# Editing a nanobody against an NTF2 family protein

The target is a nuclear transport factor 2 (NTF2) family protein from Alphaproteobacteria, or possibly one domain of it.

Target sequence: MDYEEKHKLARAFLSVLANPDEATAGAVTSPDMVWSFPGSSRISGEAHGLEQIMKRARTIAEFGVKVEIQHATFDLAGRVSMILHNTAFRNGRNLDERVSAVFTLRGDKIVRLDTYLSDVAMAETFFS

The binder is a 122-residue nanobody.

Starting sequence: QVQLQESGGGSVQAGGSLTLSCAASGYTSTLPYMGWFRQAPGKENEGVAAIELALGTTTYADSVKGRFTISRDNAKDTVYLRMNSLKPEDTAIYYCASTTTVNFDWDSFAYWGQGTQVTVSS

Here is the predicted structure of the unmutated complex.
């Protein structure tokens, strides 16, 4: 899978965060996909498979998170890392963070998403 | 940085067709949306059509639905606006634009071309 194909899969998944759609998510994720998110908030931990991934995605969208893609970086194997700037305002709280979203791909599907945050404590408060 | 260059503008009679092109250059691999806006004399800038570059999902202003089609050629980092059944009211400067956010909002377009004139005579 070349850089453009890796990038397209990652962008497609990020679009699900903006407008959750189970058909779109199912088309780009493997049945055994794991989404690891740090901390102890409502959206933290490992989400396994489409049902749990969609629950998390819907929560992120309901919290009004705007996702800006700043960079994409690649390995020579099955990974793409998306560098994001995420912002939101909800219930008097601000989210303003940088995110490293590391997608592991197999074929034309996402098998793993590992999420790293610039400020885990702030995100825990925002998503409490 | 991203640079956007429009082409394909011109004059056409009402009922005619025209296709605009927008070539993106620079750091384009992260752009979630590209789209077209227009500004007629004495009017506010308005969104016309947009396309999500990974999924191909399209959005149109109500005034152009059924007449205009946005499409993409990601291999060339190029987006097209095919305008059919043109009306004098479609006369405007047409701007190509792109977002950096994956959340669609007409107000979130950040990079802009210099514009190309479309004139539709009756």
């Amino acid at each position: 899978m070349d850089y453009e194909e890796k990038h397209k899969l990652a962008r497609a998944f990020l679009s699900v965060l903006a407008n959750p759609d189970e058909a779109t998510a199912g088309a780009v994720t493997s049945p055994d996909m794991v989404w690891s998110f740090p901390g102890s908030s409502r959206i933290s931990g490992e989400a396994h498979g489409l049902e749990q991934i969609m629950k998390r995605a819907r929560t992120i969208a309901e919290f009004g998170v705007k996702v800006e893609i700043q960079h994409a970086t690649f390995d020579l194997a099955g990974r793409v890392s998306m560098i994001l700037h995420n912002t939101a305002f909800r219930n008097g709280r601000n989210l303003d963070e940088r995110v490293s979203a590391v997608f592991t791909l197999r074929g034309d599907k996402i098998v793993r998403l590992d999420t790293y945050l610039s400020d885990v404590a702030m995100a825990e408060t925002f998503f409490s | 940085q991203v640079q956007l260059q429009e082409s394909g503008g011109g004059s056409v009679q009402a009922g005619g067709s025209l296709t605009l092109s927008c070539a993106a250059s620079g750091y384009t691999s992260t752009l979630p949306y590209m789209g077209w806006f227009r500004q007629a004399p004495g009017k506010e800038n308005e969104g016309v059509a947009a396309i999500e570059l990974a999924l191909g999902t399209t959005t149109y202003a109500d005034s152009v639905k059924g007449r205009f089609t946005i499409s993409r050629d990601n291999a060339k980092d190029t987006v097209y606006l095919r305008m059919n059944s043109l009306k004098p009211e479609d006369t405007a400067i047409y701007y190509c634009a792109s977002t950096t956010t994956v959340n669609f909002d007409w107000d979130s377009f950040a990079y802009w071309g210099q514009g190309t004139q479309v004139t539709v005579s009756s």

The site combines a helical face, including target His7, Arg11 and Ser15, with strand residues between Lys66 and Phe74. The nanobody approaches with its binding loops: CDR1 (including positions 27–32), CDR2 (52–55) and CDR3 (100–103). Numbering is sequential along each chain, not an antibody scheme.

Every structure, gain, loss and tie here is computed rather than measured. Each variant is built on and compared with the working design, the best so far.

## Ser29Asn and Leu31Tyr

This variant outperforms the starting design in silico and becomes the working design. Binder Asn29 keeps serine's backbone hydrogen bonds to target His7 and Arg11, while Tyr31 finds no lasting contact. Binder Pro32 now rests against target Ile69, and binder Thr101 leaves target Glu68. These shifts do not clearly explain the gain.

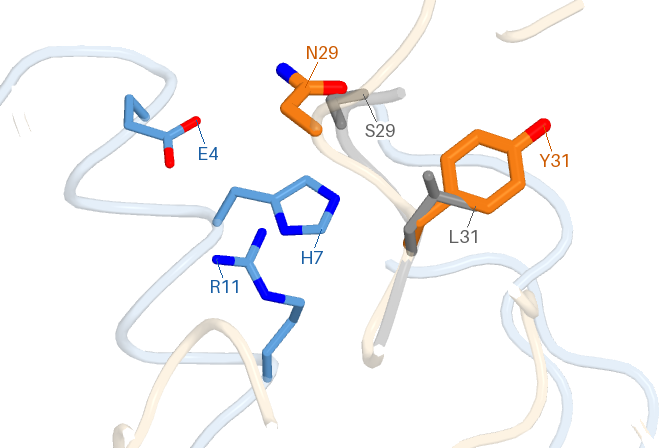
Ser29Asn and Leu31Tyr near target Glu4, His7 and Arg11, with old side chains gray, new ones orange and target residues blue. Dashes in these pictures mark polar contacts in a single prediction; a bond that most other predictions lack is treated as absent in the text.

## Asn29Ile and Thr101Ser

The pair is predicted to be harmless but brings no gain, so the working design stays. Ile29 gives up the backbone bond to target Arg11 and adds packing against His7, Ala72 and Phe74. Ser101 loses threonine's contact with target Lys66, and binder Thr100 loses its hydrogen bond to target Glu68. Gains and losses may cancel.

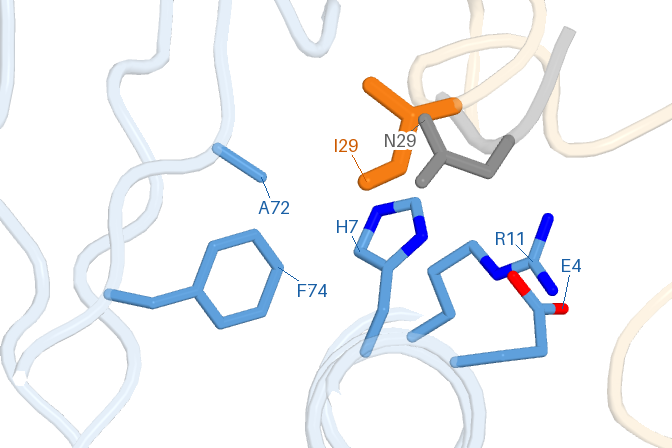
Asn29Ile with target His7, Arg11, Ala72 and Phe74.

## Thr30Ser and Ala54Gln

Predicted binding is much weaker. Lacking threonine's methyl group, Ser30 no longer lies against target Ile69 and His71. Ala54 sits against target Arg11 and Ala12; glutamine reaches Lys8 and hydrogen-bonds to Arg11, but may be too long this close to the helix. Either edit could be responsible.

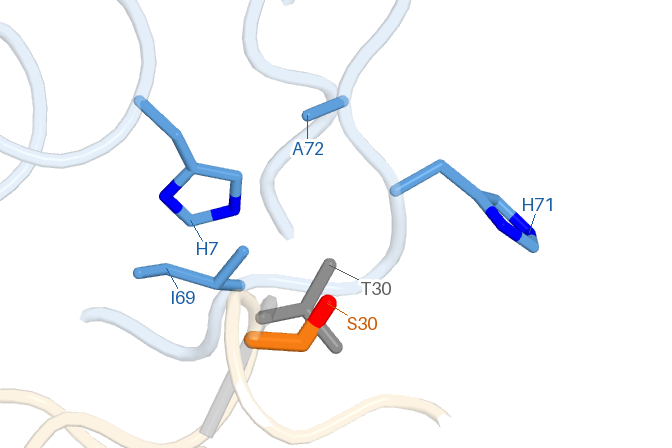
Thr30Ser with target His7, Ile69, His71 and Ala72.

## Asn29Trp and Val102His

This variant underperforms badly in silico and cannot be placed reliably on the target. In the working design, binder Val102 nestles against target Leu14, Val67 and Ile69 and pairs its backbone with Val67. A larger, polar histidine plausibly fits that hydrophobic patch poorly, though the bulky tryptophan may contribute.

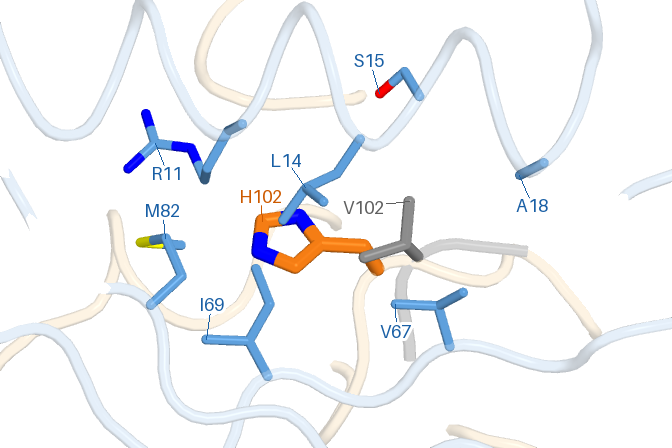
Val102His, laid onto the earlier design's pose, with target Leu14, Val67 and Ile69.

## Leu55Thr

This single edit is predicted to impair binding severely, leaving the pose uncertain. Binder Leu55 covers target Ala12 and Thr24. Shorter, more polar threonine probably cannot supply the same hydrophobic cover over these small side chains.

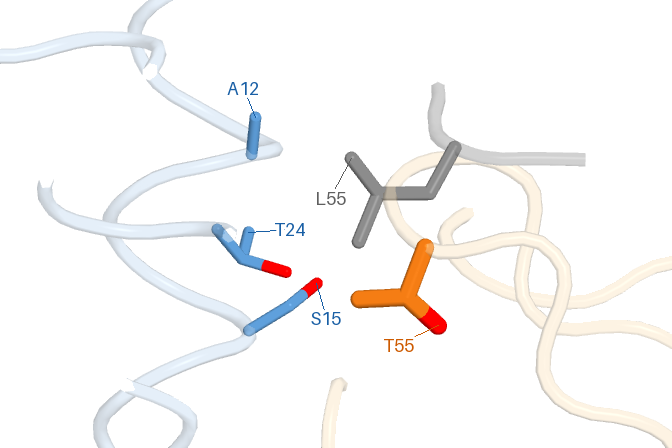
Leu55Thr with target Ala12, Ser15 and Thr24.

## Asn29Leu and Ala54Gly

The variant is predicted to bind worse. Leu29 retains the backbone bonds and adds contact with target Glu4 and His7. Gly54 loses alanine's packing against target Arg11 and Ala12 and may loosen the loop, making it the likelier cause, although it is not tested alone.

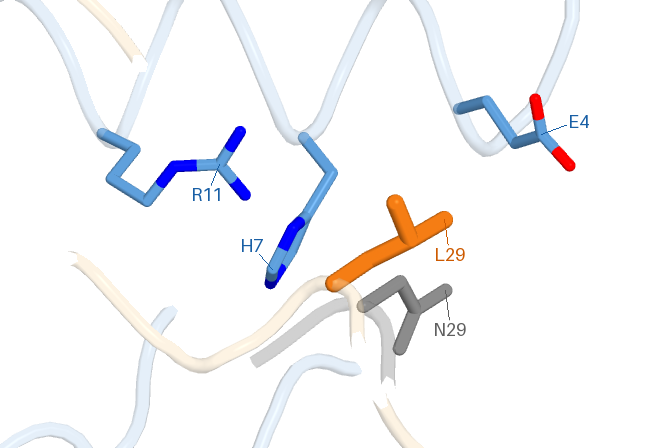
Asn29Leu with target Glu4, His7 and Arg11.

## Thr100Asn

Predicted binding is essentially unchanged, and Thr100 stays. Asparagine swaps threonine's hydrogen bond to target Glu68 for one to the Ile69 backbone. Packing against Glu68 and main-chain pairing with Ile69 both survive, suggesting that either small polar residue serves.

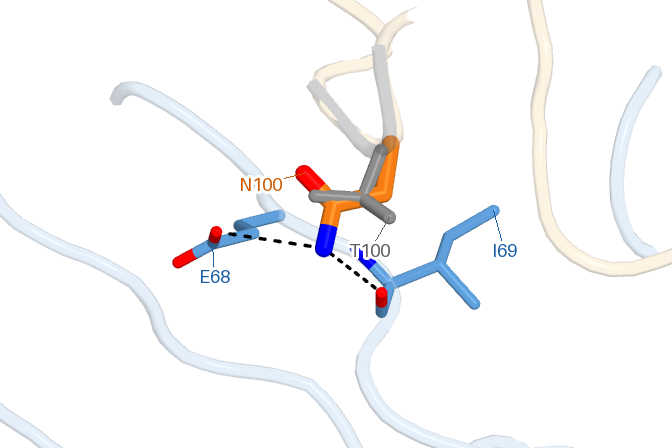
Thr100Asn with target Glu68 and Ile69.

## Glu52Asp and Asn103Tyr

Together these edits are predicted to be very harmful, and no dependable pose emerges. Binder Glu52 only grazes target Ser15 in the working design. Binder Asn103 does more, lying against target Ala18 and Lys66 and hydrogen-bonding to the backbone of Val65 and Val67. Tyrosine is unlikely to reproduce its amide's geometry.

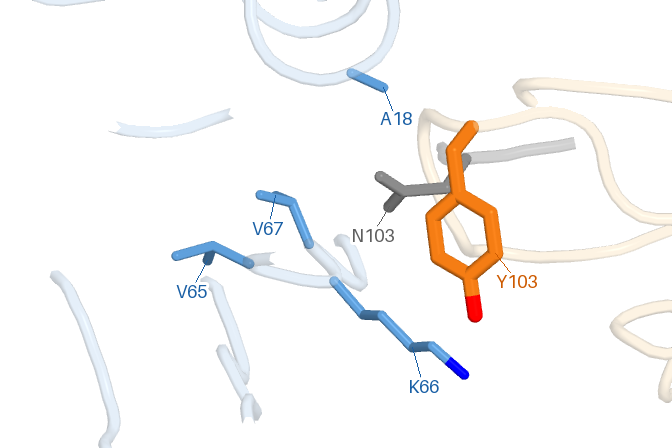
Asn103Tyr with target Ala18, Val65, Lys66 and Val67.

## Glu52Asp and Asn103Phe

Predicted binding is again far weaker, with the nanobody's placement unresolved. Phenylalanine has no polar side-chain atoms to replace asparagine's bonds to the target backbone. Both this variant and the last carry Asp52, however, so neither isolates position 103.

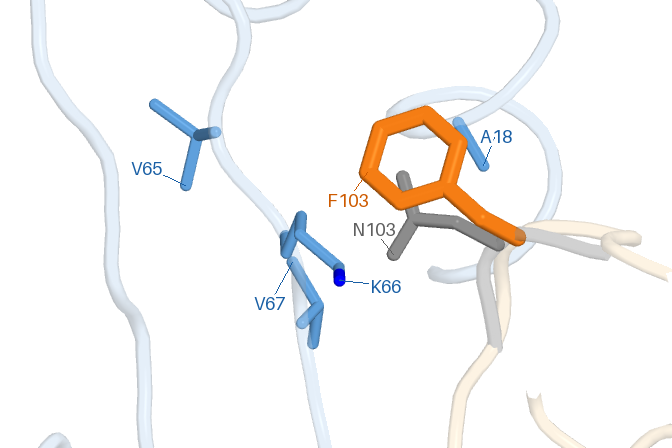
Asn103Phe with target Ala18, Val65, Lys66 and Val67.

## Thr30Gln

The edit is neutral in silico and is not kept. Gln30 gives up threonine's packing against target Ile69 and His71 and only brushes His7 and Arg11, while binder Val102 gains contact with target Ser15. Threonine's packing here appears dispensable.

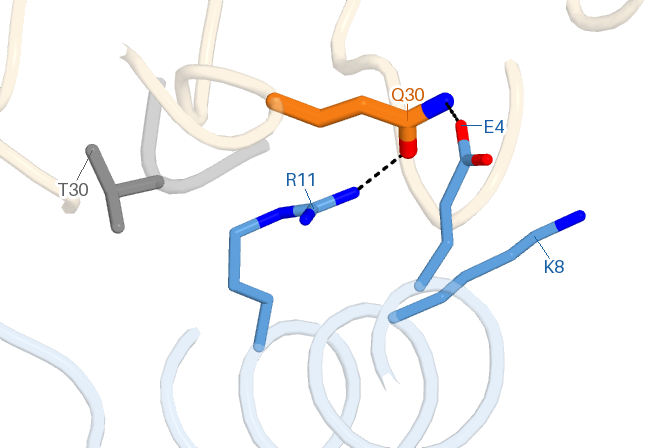
Thr30Gln, with the old binder laid onto the new pose, near target Glu4, Lys8 and Arg11.

## Pro32Ala

This edit is predicted to improve binding and joins the working design. Proline's contact with target Ile69 gives way to a backbone hydrogen bond from Ala32 to target Arg11. Binder Thr30 gains target Gln70, and binder Val102 gains target Ala18. Removing proline's ring may free the loop to settle more closely.

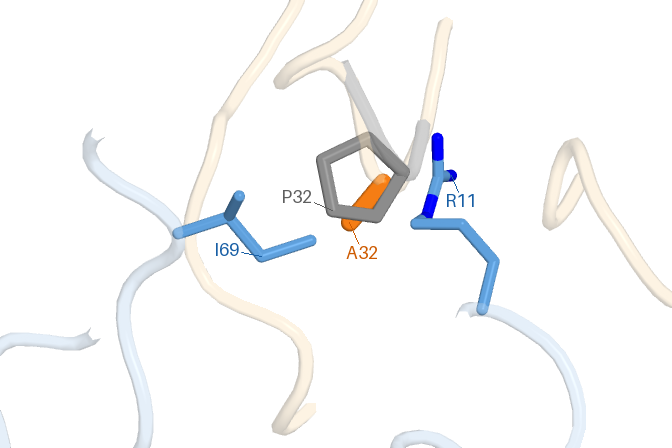
Pro32Ala with target Arg11 and Ile69.

## Tyr27Ile and Asn103Tyr

The variant is predicted to bind far worse and has no trustworthy pose. Isoleucine cannot make binder Tyr27's hydrogen bonds to target His71 and the Ala72 backbone, and Tyr103 removes the amide that bonds to target Val65 and Val67. Both losses may matter.

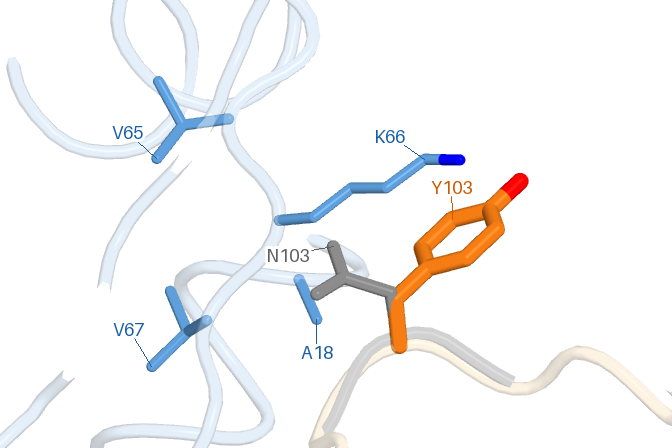
Asn103Tyr with target Ala18, Val65, Lys66 and Val67.

## Asn29Tyr and Tyr31Leu

Predicted binding is stronger, and this becomes the working design. Asn29 contacts only target His7; tyrosine keeps that backbone bond, spreads across Glu4, His7, Ala72 and Phe74, and hydrogen-bonds to Glu4. Position 31, back to leucine, loses a backbone bond to target Arg11, and binder Thr30 leaves target His71. The ring's broad coverage plausibly explains the gain, though the edits are not separated.

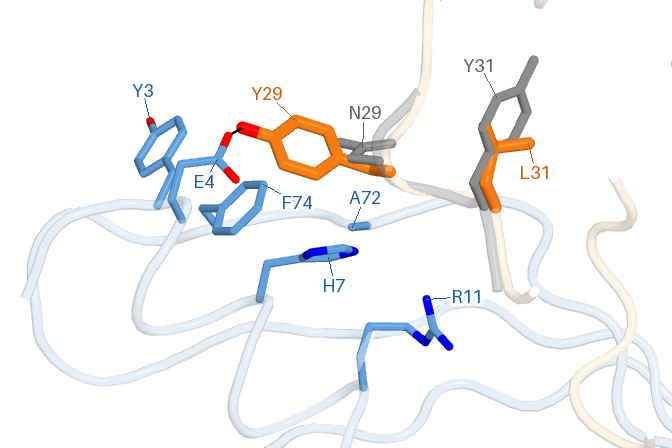
Asn29Tyr and Tyr31Leu with target Glu4, His7, Arg11, Ala72 and Phe74.

## Thr30Ser and Glu52Asp

These edits are predicted to be harmless, without improving the working design. Ser30 keeps target Ile69 but loses Gln70. Asp52 preserves the salt bridge to target Arg11 and hydrogen bond to Ser15 that Glu52 now makes. This tolerance points toward Gln54 and the aromatics at 103 as causes of the earlier losses, although the background has changed.

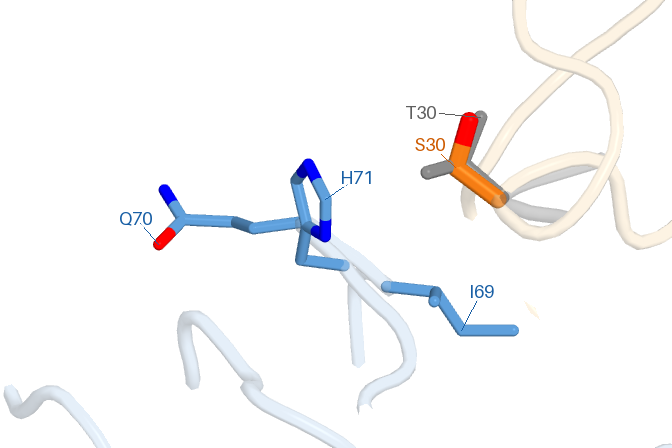
Thr30Ser with target Ile69, Gln70 and His71.

## Tyr27Asn and Asn103Tyr

The variant underperforms by a wide margin in silico. Asn27 loses tyrosine's hydrogen bond to the target Ala72 backbone. Tyr103 still lies against target Ala18 and Lys66 but makes no bonds to Val65 or Val67, suggesting that packing cannot replace these polar anchors.

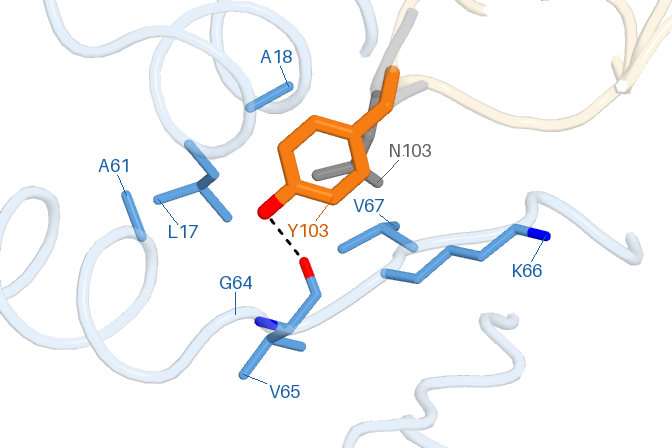
Asn103Tyr with target Ala18, Val65, Lys66 and Val67.

## Tyr29Ala and Ala54Leu

This pair is predicted to impair binding greatly. Ala29 retains only the backbone bond to target His7. Leu54 touches more of the helix, at target Lys8, Arg11 and Ala12, yet binder Glu52 loses target Ser15 and binder Leu55 loses target Ala12. Crowding in CDR2 may compound the loss of the ring.

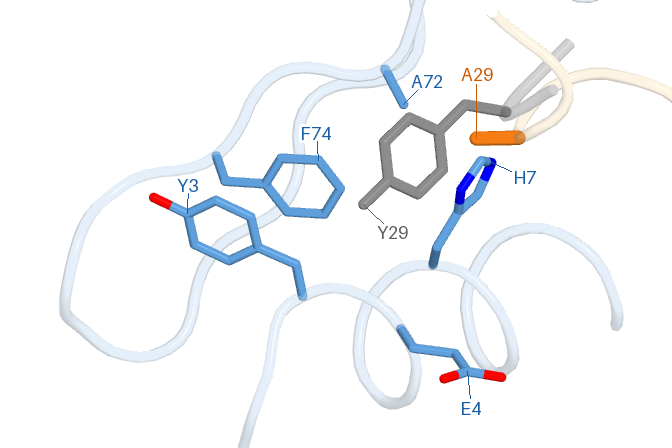
Tyr29Ala with target Glu4, His7, Ala72 and Phe74.

## Tyr29Leu and Thr101Ser

Predicted binding stays about the same, and neither edit is kept. Leu29 still covers target His7, Ala72 and Phe74 but loses Glu4, while Ser101 loses target Lys66. The binder's Glu52 salt bridge and Thr100 bond to target Glu68 also disappear. The contacts do not explain why so little changes, but tyrosine's hydroxyl seems optional.

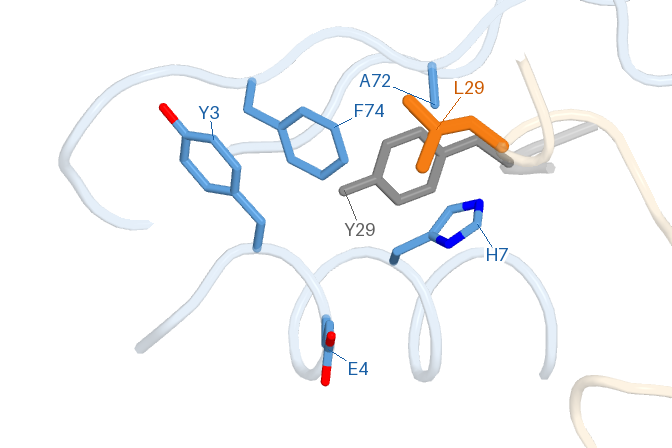
Tyr29Leu with target Glu4, His7, Ala72 and Phe74.

## Leu55Thr and Asn103Phe

The combination is predicted to be strongly harmful. Thr55 loses leucine's cover of target Ala12, Ser15 and Thr24. Phe103 only skims target Ala18, without asparagine's bonds, and binder Glu52 loses its salt bridge. Leu55Thr is already damaging alone, so phenylalanine's share is unknown.

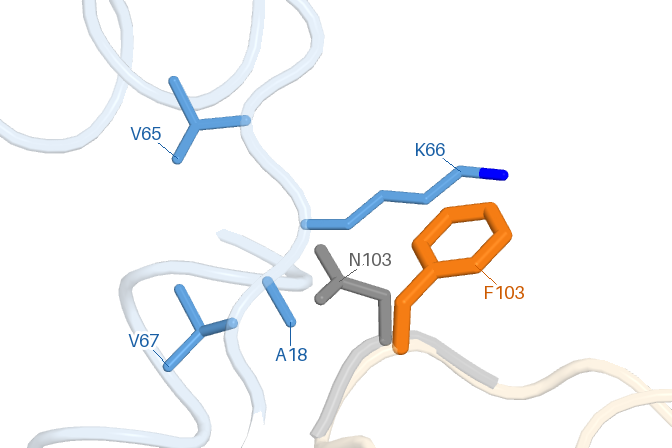
Asn103Phe with target Ala18, Val65, Lys66 and Val67.

## The final design

The best design is the one produced by Asn29Tyr and Tyr31Leu. Its net edits are Ser29Tyr and Pro32Ala. It far outperforms the start in silico, with a confidently predicted interface.

Final sequence: QVQLQESGGGSVQAGGSLTLSCAASGYTYTLAYMGWFRQAPGKENEGVAAIELALGTTTYADSVKGRFTISRDNAKDTVYLRMNSLKPEDTAIYYCASTTTVNFDWDSFAYWGQGTQVTVSS

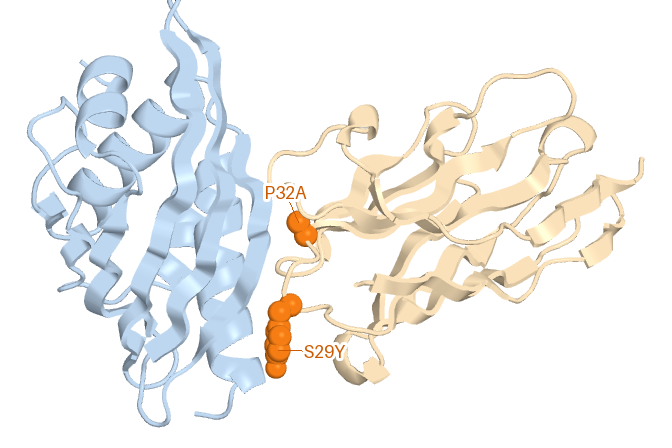
The final complex, with the target pale blue, the binder pale orange and side chains that differ from the start as orange spheres.

## What this target wants

In CDR1, the predictions favor tyrosine or leucine at binder position 29, covering target His7, Ala72 and Phe74, and alanine over proline at 32. Tyr27, bonded to the target Ala72 backbone, looks worth keeping, though it is only ever replaced alongside Asn103.

In CDR2, they favor an acid at 52 facing target Arg11 and Ser15, alanine at 54 against the helix, and leucine at 55 over target Ala12 and Thr24.

In CDR3, they favor main-chain pairing from positions 100 and 102 to target Ile69 and Val67, a compact hydrophobic Val102, and Asn103 bonding to the backbone of target Val65 and Val67. Positions 30, 100 and 101 tolerate the polar replacements tried in at least one background.

The clearest edit to avoid is Leu55Thr. Aromatics at 103, histidine at 102, tryptophan or alanine at 29, and larger residues or glycine at 54 also appear only in variants predicted to bind worse, but always with a second edit.